Target, a DUF2835 domain-containing protein from Verrucomicrobiota: MPDLILELHLTPDQMLGYYRGAVRTIVARATNGQTVQFPASVLQRHVTADGVHGRFRMEFDASHKFVRLEQLPG

Starting antibody Fv: VH: QVQLKQSGPGLVAPSQSLSITCTVSGFSLTSSAVSWVRQPPGKGLEWLGVIWADGITNYNSALKSRLTISKDNSKSQVFLKMNSLQSEDTARYYCASENTTLPAMEYWGQGTSVTVSA VL: DVLMTQSPLSLPVSLGDQASISCRSSQSLLLPFGETLVEWYLQKPGQSPKLLIYKVSNRFSGVPNRFSGSGSGTDFTLKISRVEAEDLGVYYCFQNTHPPFTFGGGTKLEIK

Predicted starting complex, target first:
Amino acid sequence: MPDLILELHLTPDQMLGYYRGAVRTIVARATNGQTVQFPASVLQRHVTADGVHGRFRMEFDASHKFVRLEQLPG
Amino acid sequence: QVQLKQSGPGLVAPSQSLSITCTVSGFSLTSSAVSWVRQPPGKGLEWLGVIWADGITNYNSALKSRLTISKDNSKSQVFLKMNSLQSEDTARYYCASENTTLPAMEYWGQGTSVTVSA
Amino acid sequence: DVLMTQSPLSLPVSLGDQASISCRSSQSLLLPFGETLVEWYLQKPGQSPKLLIYKVSNRFSGVPNRFSGSGSGTDFTLKISRVEAEDLGVYYCFQNTHPPFTFGGGTKLEIK
Repeated sequence: MPDLILELHLTPDQMLGYYRGAVRTIVARATNGQTVQFPASVLQRHVTADGVHGRFRMEFDASHKFVRLEQLPG
Repeated sequence: QVQLKQSGPGLVAPSQSLSITCTVSGFSLTSSAVSWVRQPPGKGLEWLGVIWADGITNYNSALKSRLTISKDNSKSQVFLKMNSLQSEDTARYYCASENTTLPAMEYWGQGTSVTVSA
Repeated sequence: DVLMTQSPLSLPVSLGDQASISCRSSQSLLLPFGETLVEWYLQKPGQSPKLLIYKVSNRFSGVPNRFSGSGSGTDFTLKISRVEAEDLGVYYCFQNTHPPFTFGGGTKLEIK
């Protein structure tokens, strides 16, 4: 499966649920129209004062297993 | 008007299971979280766990192996089950709720007094 | 797990005194977006606990302005500017930032 591109816009309040244990997964739509579900923990290193915002490349291995989430330059 | 009403046994034999029901009104369990808190006689408050709006749970680390929190959204009921009760589980057990706009235990039930007698 | 250490355990006061109650967490409760979820509860004899302060410093609806909360990181304080008879009871701090959520050990505010 090729890489997917996500445009993420999650507020601090939405990310607060992750820290409090209320949220374990994120469901998002990639720019190609596919729906993806991934562990919220992969967003942790991308959290800023404004939440999580930007374009991201989601990479998968040959078995369709999550490999990495990488923020793209804007 | 928000209310949390609790029911359940007052006296439990050692090694038995505790079951308490918290019936809520004035809000929906699909948009709120409910925590359980206990207080042994003469002692402080101890948080036991939470069930979130989507049904995800988090538990007190020391009690996780004996504790189950569940709910029935359509009946507006939250359930606490604790197995293998011992004398140190004697306490008053509370349910308490928070909504999505105020992350705090805003509303409390009246508490259920549970005695584990030898 | 985050430990909440509360002091003093007992705080004898005269009516009209200022009172100050301290709570310290074993690790920082500051999130990347600046939020900290620390609360203060008052429990009077025979009653369920009642929320006083949420998010460190926000007074809950109906709580008199003589109550104030402050702090950051690991150090949190509840102050009562002029103690009234209705303020007597046991105060608990509570962190609900990181599960498992935890209470402090309690502070009994009583007449000396």

The site combines a helical stretch of the target, from P12 to R20, with loops around G21–R24 and V47–G51. Target R20 forms a salt bridge with VH E98 and is surrounded by VH W52 and several VL residues. CDR-L1 covers the largely nonpolar surface around target Y19, while CDR-H2 reaches target R24.

Binder residues carry a VH or VL label, and numbering is sequential along each chain. All structures and binding effects here are computed, not measured, and may be mistaken. Each mutant is compared with the parent sequence, the best design up to that point.

## Mutant 1

Problem: What does VH P103E + VL T97F do to binding?

Solution: The pair is predicted to weaken binding greatly and is dropped. Both original residues graze target R20, and VL T97 also brushes Y19. The mutant has no reliable pose, so contacts cannot explain the loss. Placing an acid near an arginine evidently guarantees nothing.

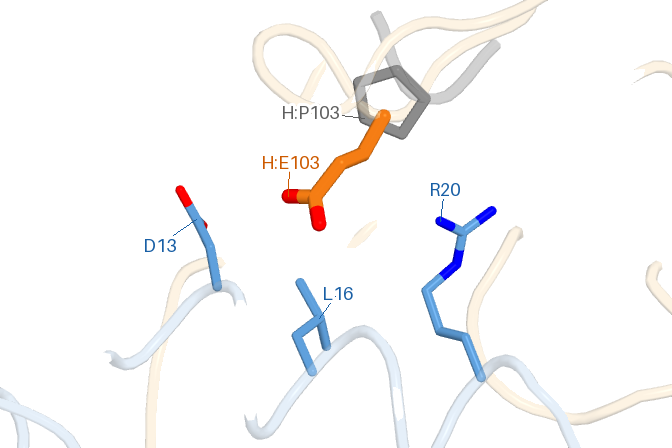
VH P103E near target D13, L16 and R20, with the old side chain gray, the new one orange and target residues blue. Each close-up shows one of several predicted models, with close polar atoms joined by dashes; only those that persist from model to model count as bonds in the text.

## Mutant 2

Problem: How does VL F33M + VL E35Y, within CDR-L1, fare?

Solution: It is predicted to strengthen binding and becomes the parent sequence. The flexible methionine keeps phenylalanine's packing against target P12, M15, Y19 and A49, giving up L16 and V47. VL E35 has no lasting contact, whereas tyrosine lies against target P12, D13 and L16 and hydrogen-bonds to D13. Exchanging a negative charge for a hydrogen-bond donor beside an aspartate plausibly helps, although neither replacement is tested alone.

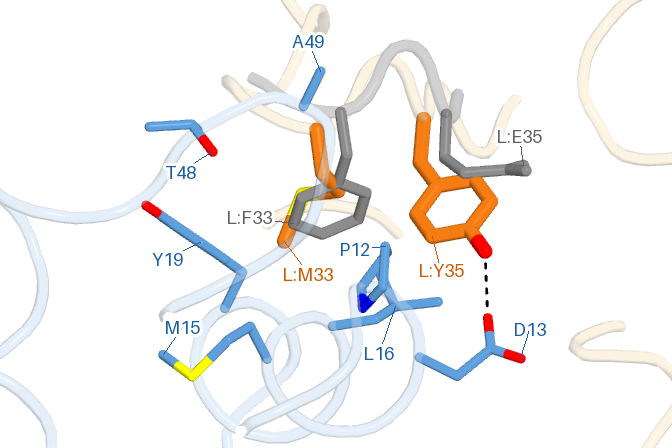
VL F33M + VL E35Y with target P12, D13, M15, L16 and Y19.

## Mutant 3

Problem: What follows from VH W52Q + VL M33I?

Solution: Predicted binding weakens sharply, so the parent sequence stands. In CDR-H2, tryptophan spans target R20, G21 and A22, but glutamine reaches only A22. Isoleucine trades target A49 for L16. Elsewhere, VH N58 leaves target G21 and VL P32 leaves V47, though VL N96 gains a hydrogen bond to R20. Losing the broad indole surface is a likely cost.

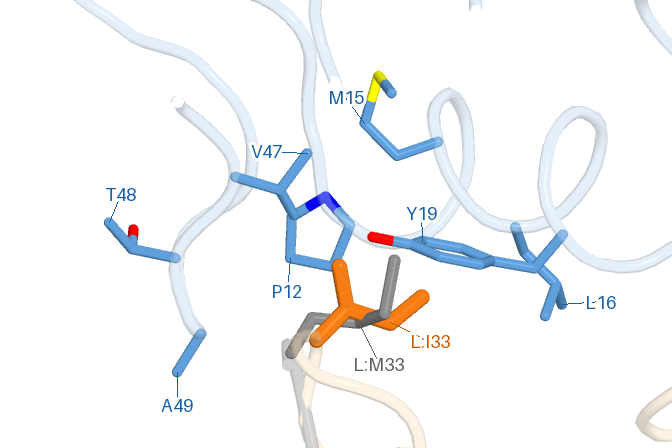
VL M33I among target P12, M15, L16, Y19 and A49.

## Mutant 4

Problem: Where does VH T57D + VH P103L leave the design?

Solution: Binding is predicted to stay about the same, and neither replacement is kept. Aspartate preserves threonine's backbone hydrogen bond to target R24. In CDR-H3, leucine skims L16 as well as R20, while VL Y35 stops packing against target D13. Such marginal changes fit the flat result.

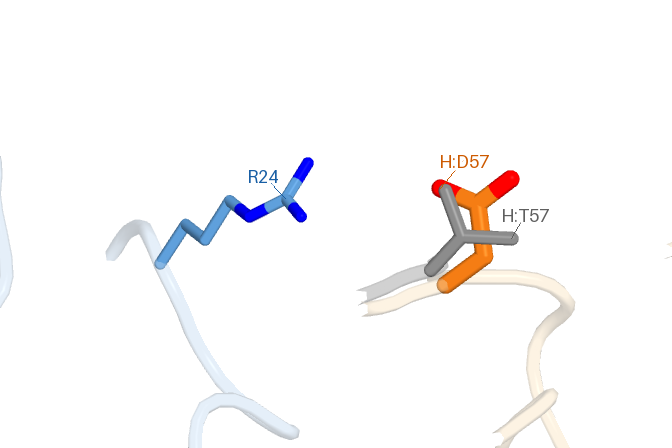
VH T57D beside target R24.

## Mutant 5

Problem: What should we expect of VH P103D + VL P99E?

Solution: A large weakening is predicted, and the mutant is set aside. VL P99 rests against target R20 in the parent sequence, with VH P103 at that arginine's fringe. No dependable arrangement emerges afterwards. Since R20 already pairs with VH E98, extra acids might shed water without adequate compensation, and removing prolines may loosen both loops.

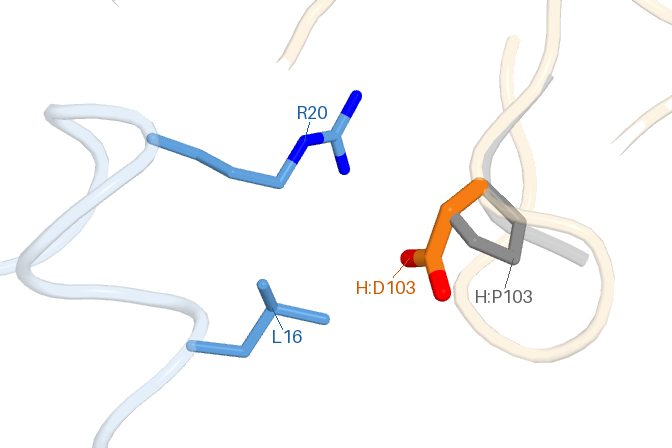
VH P103D laid onto the parent sequence's pose, with target L16 and R20.

## Mutant 6

Problem: How does the interface respond to VH T57L + VL P99I?

Solution: These replacements are predicted to weaken binding and are discarded. Leucine retains the backbone hydrogen bond to target R24, and isoleucine meets R20 as proline does. The contacts do not explain the decline.

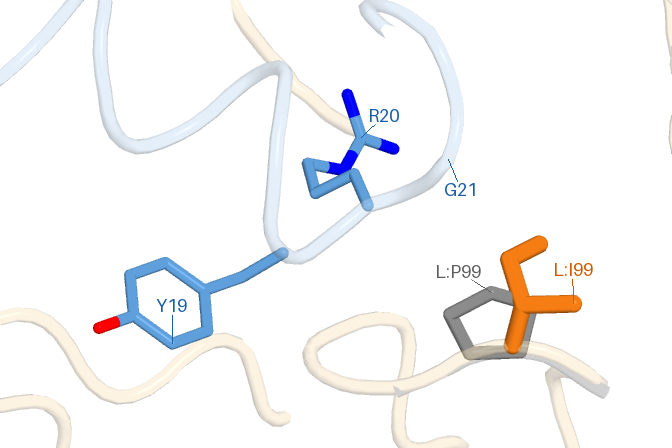
VL P99I with target Y19, R20 and G21.

## Mutant 7

Problem: What is the effect of VL M33D + VL T97I?

Solution: Modelled binding is much weaker, leaving the parent sequence in place. Aspartate gains target V47 but loses methionine's contacts with M15 and Y19, and VH N58 parts from target G21. Isoleucine, like threonine, only brushes Y19 and R20. A short, charged side chain probably suits the nonpolar patch beneath VL 33 poorly.

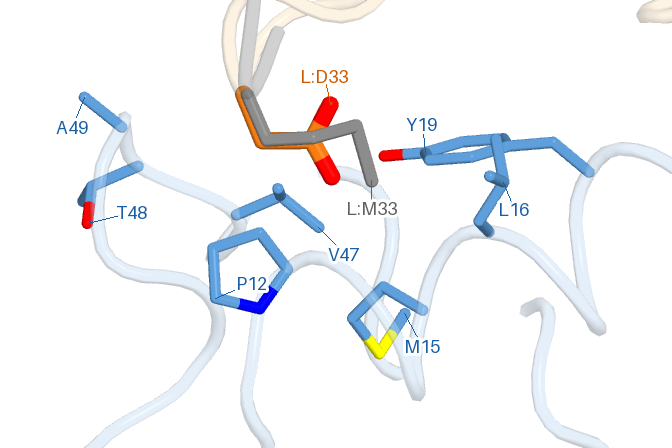
VL M33D with target P12, M15, Y19, V47 and A49.

## Mutant 8

Problem: What happens with VH I56T + VL M33F?

Solution: The combination is predicted to weaken binding substantially and is not retained. VH 56 stays in glancing contact with target G21, A22 and R24. Phenylalanine adds target V47, T48 and G51 but loses Y19, which it does contact in the starting design. The ring may sit differently alongside VL Y35, although the threonine could also be responsible.

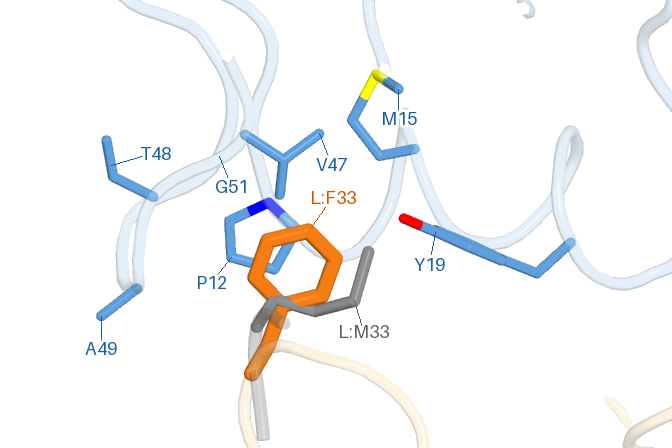
VL M33F with target Y19, V47, T48, A49 and G51.

## Mutant 9

Problem: And the neighbouring replacements VL P32E + VL M33A?

Solution: Binding is expected to weaken severely, so both are dropped. The proline covers target Y19 and V47, and the methionine covers P12, M15, Y19 and A49. The mutant cannot be placed with confidence, perhaps because an acid and a small methyl group cannot supply that hydrophobic cover.

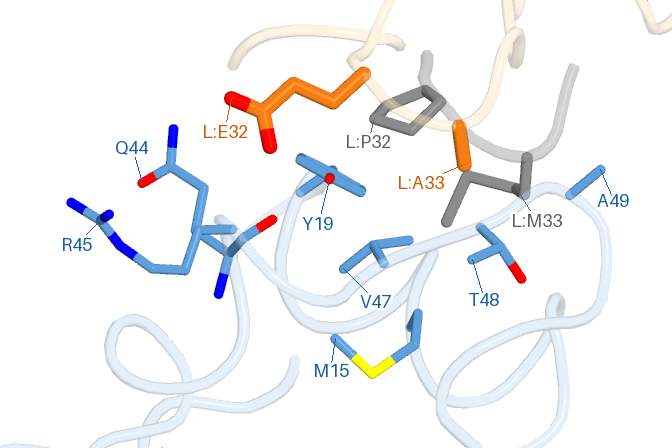
VL P32E + VL M33A with target M15, Y19, V47 and A49.

## Mutant 10

Problem: How does VH P103L + VL H98V compare with the parent sequence?

Solution: Predicted binding strengthens, making this the new parent sequence. Leucine again adds a faint touch on target L16 to the one on R20, and valine grazes Y19 just as histidine does. VL Y35 loses its packing against target D13 but keeps the hydrogen bond. Because VH P103L also appears in the neutral mutant 4, VL H98V may contribute, but the contacts offer no clear reason.

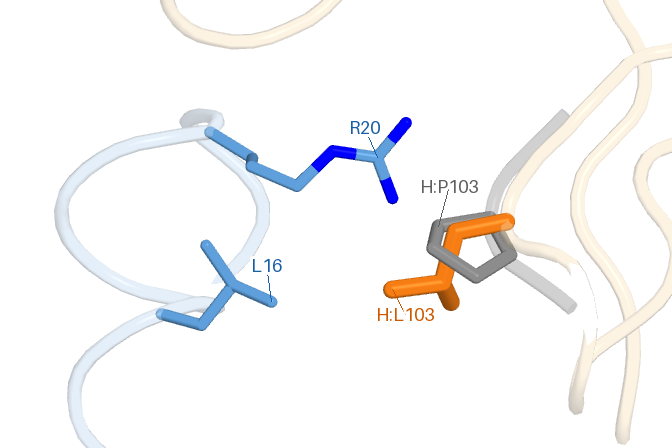
VH P103L beside target L16 and R20.

## Mutant 11

Problem: What comes of VL Y35T + VL L37N?

Solution: This mutant is predicted to weaken binding markedly and goes no further. Tyrosine's packing against target P12 and L16 and its hydrogen bond to D13 dwindle to threonine's slight touch on L16. Leucine lies against L16 and R20, whereas asparagine scarcely reaches R20. These polar substitutes seem to leave the helix poorly covered.

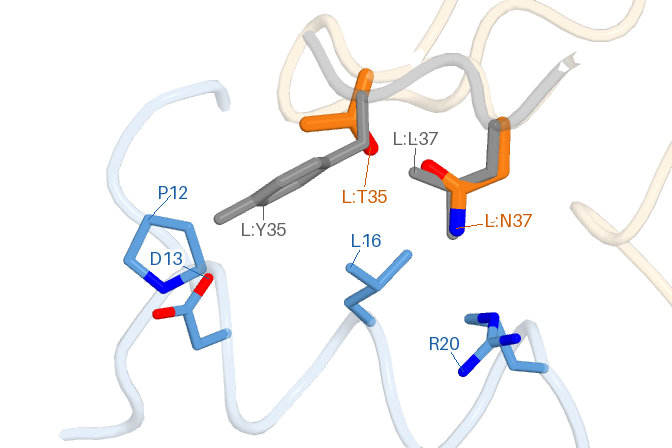
VL Y35T + VL L37N with target P12, D13, L16 and R20.

## Mutant 12

Problem: What would you predict for VH T57D + VL P99V?

Solution: Together they are predicted to strengthen binding, and both enter the parent sequence. Aspartate keeps the backbone hydrogen bond to target R24 and adds a salt bridge absent from mutant 4. Valine extends proline's packing from R20 to G21 and makes a backbone-to-backbone hydrogen bond with Y19. VH N58 gains a hydrogen bond to the target G21 backbone, and VL M33 shifts from target A49 to V47.

Valine has the backbone NH that proline lacks, but so do the glutamate and isoleucine tried earlier. Its compact, nonpolar shape or the accompanying replacements may therefore matter, and the credit cannot be divided.

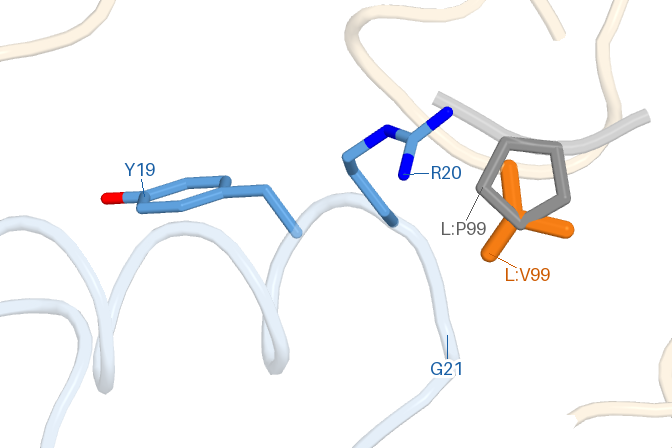
VL P99V with target Y19, R20 and G21.

## Mutant 13

Problem: How does binding respond to VL Y35R + VL F101E?

Solution: It is predicted to weaken steeply, and the parent sequence is unchanged. The tyrosine engages target P12, D13 and L16, and the phenylalanine lies against R20. Although the new charges look complementary to D13 and R20, no trustworthy pose results. Charge pairing apparently cannot replace this aromatic packing.

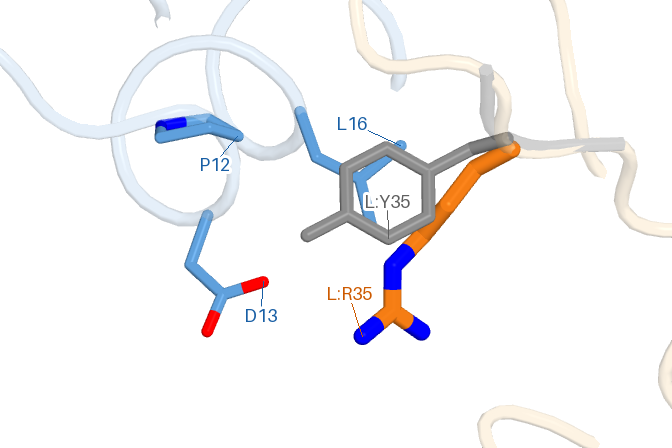
VL Y35R laid onto the parent sequence's pose, with target P12, D13 and L16.

## Mutant 14

Problem: What about VH W52S + VH I56Y in CDR-H2?

Solution: Far weaker binding is predicted, and neither replacement survives. In the parent sequence, tryptophan covers target R20 through A22 and isoleucine leans on R24. The mutant's placement is too uncertain to assign contacts. As in mutant 3, removal of the indole is a reasonable suspect, though never isolated.

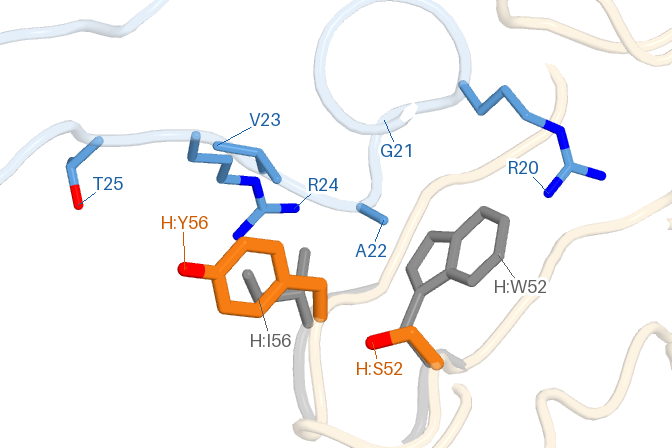
VH W52S + VH I56Y laid onto the parent sequence's pose, with target R20 through T25.

## Mutant 15

Problem: What does VL P32Y + VL Y35I bring?

Solution: The pair is predicted to weaken binding greatly and is left behind. At VL 32, proline meets target Y19, V47 and T48, whereas the larger tyrosine meets only V47. At VL 35, isoleucine keeps target L16 but loses P12 and the hydrogen bond to D13. Shape appears to count for more than bulk.

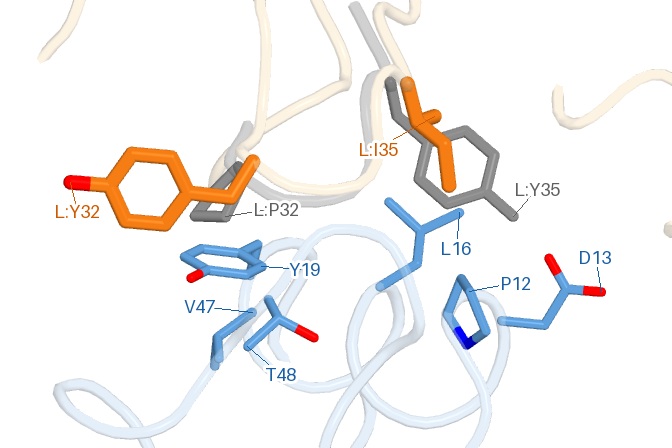
VL P32Y + VL Y35I with target P12, D13, L16, Y19, V47 and T48.

## What the target wants

The best design is mutant 12, carrying VH T57D + VH P103L + VL F33M + VL E35Y + VL H98V + VL P99V. Its interface is confidently modelled, and its predicted binding is far stronger than at the start.

Final sequence: VH: QVQLKQSGPGLVAPSQSLSITCTVSGFSLTSSAVSWVRQPPGKGLEWLGVIWADGIDNYNSALKSRLTISKDNSKSQVFLKMNSLQSEDTARYYCASENTTLLAMEYWGQGTSVTVSA VL: DVLMTQSPLSLPVSLGDQASISCRSSQSLLLPMGYTLVEWYLQKPGQSPKLLIYKVSNRFSGVPNRFSGSGSGTDFTLKISRVEAEDLGVYYCFQNTVVPFTFGGGTKLEIK

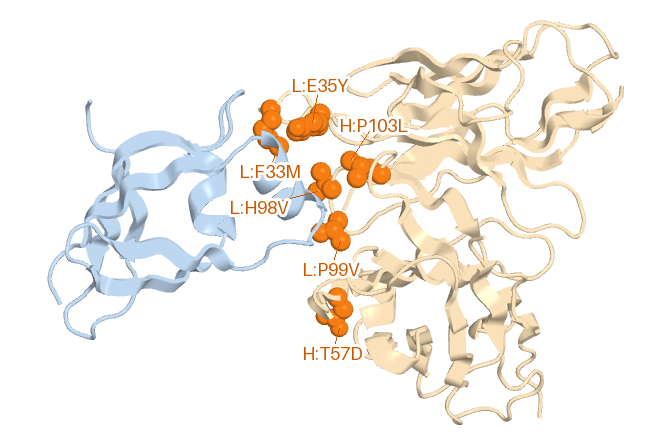
The final complex, with the target pale blue, the binder pale orange and side chains that differ from the start as orange spheres.

The predictions favor surrounding target R20 with an acid, VH E98, a backbone hydrogen bond involving VL N96, and aromatic or aliphatic side chains at VH W52, VL L37 and VL F101. They favor proline at VL 32 and flexible, nonpolar methionine at VL 33 over target Y19 and its neighbours, with tyrosine at VL 35 both covering the helix and hydrogen-bonding to D13. Compact valine at VL 99 fares well together with aspartate at VH 57, opposite target R24.

With the caution that every replacement is tested in a pair, the predictions argue against crowding more acids around target R20, putting charges at VL 32 or VL 33, and giving up the rings at VH 52 and VL 35.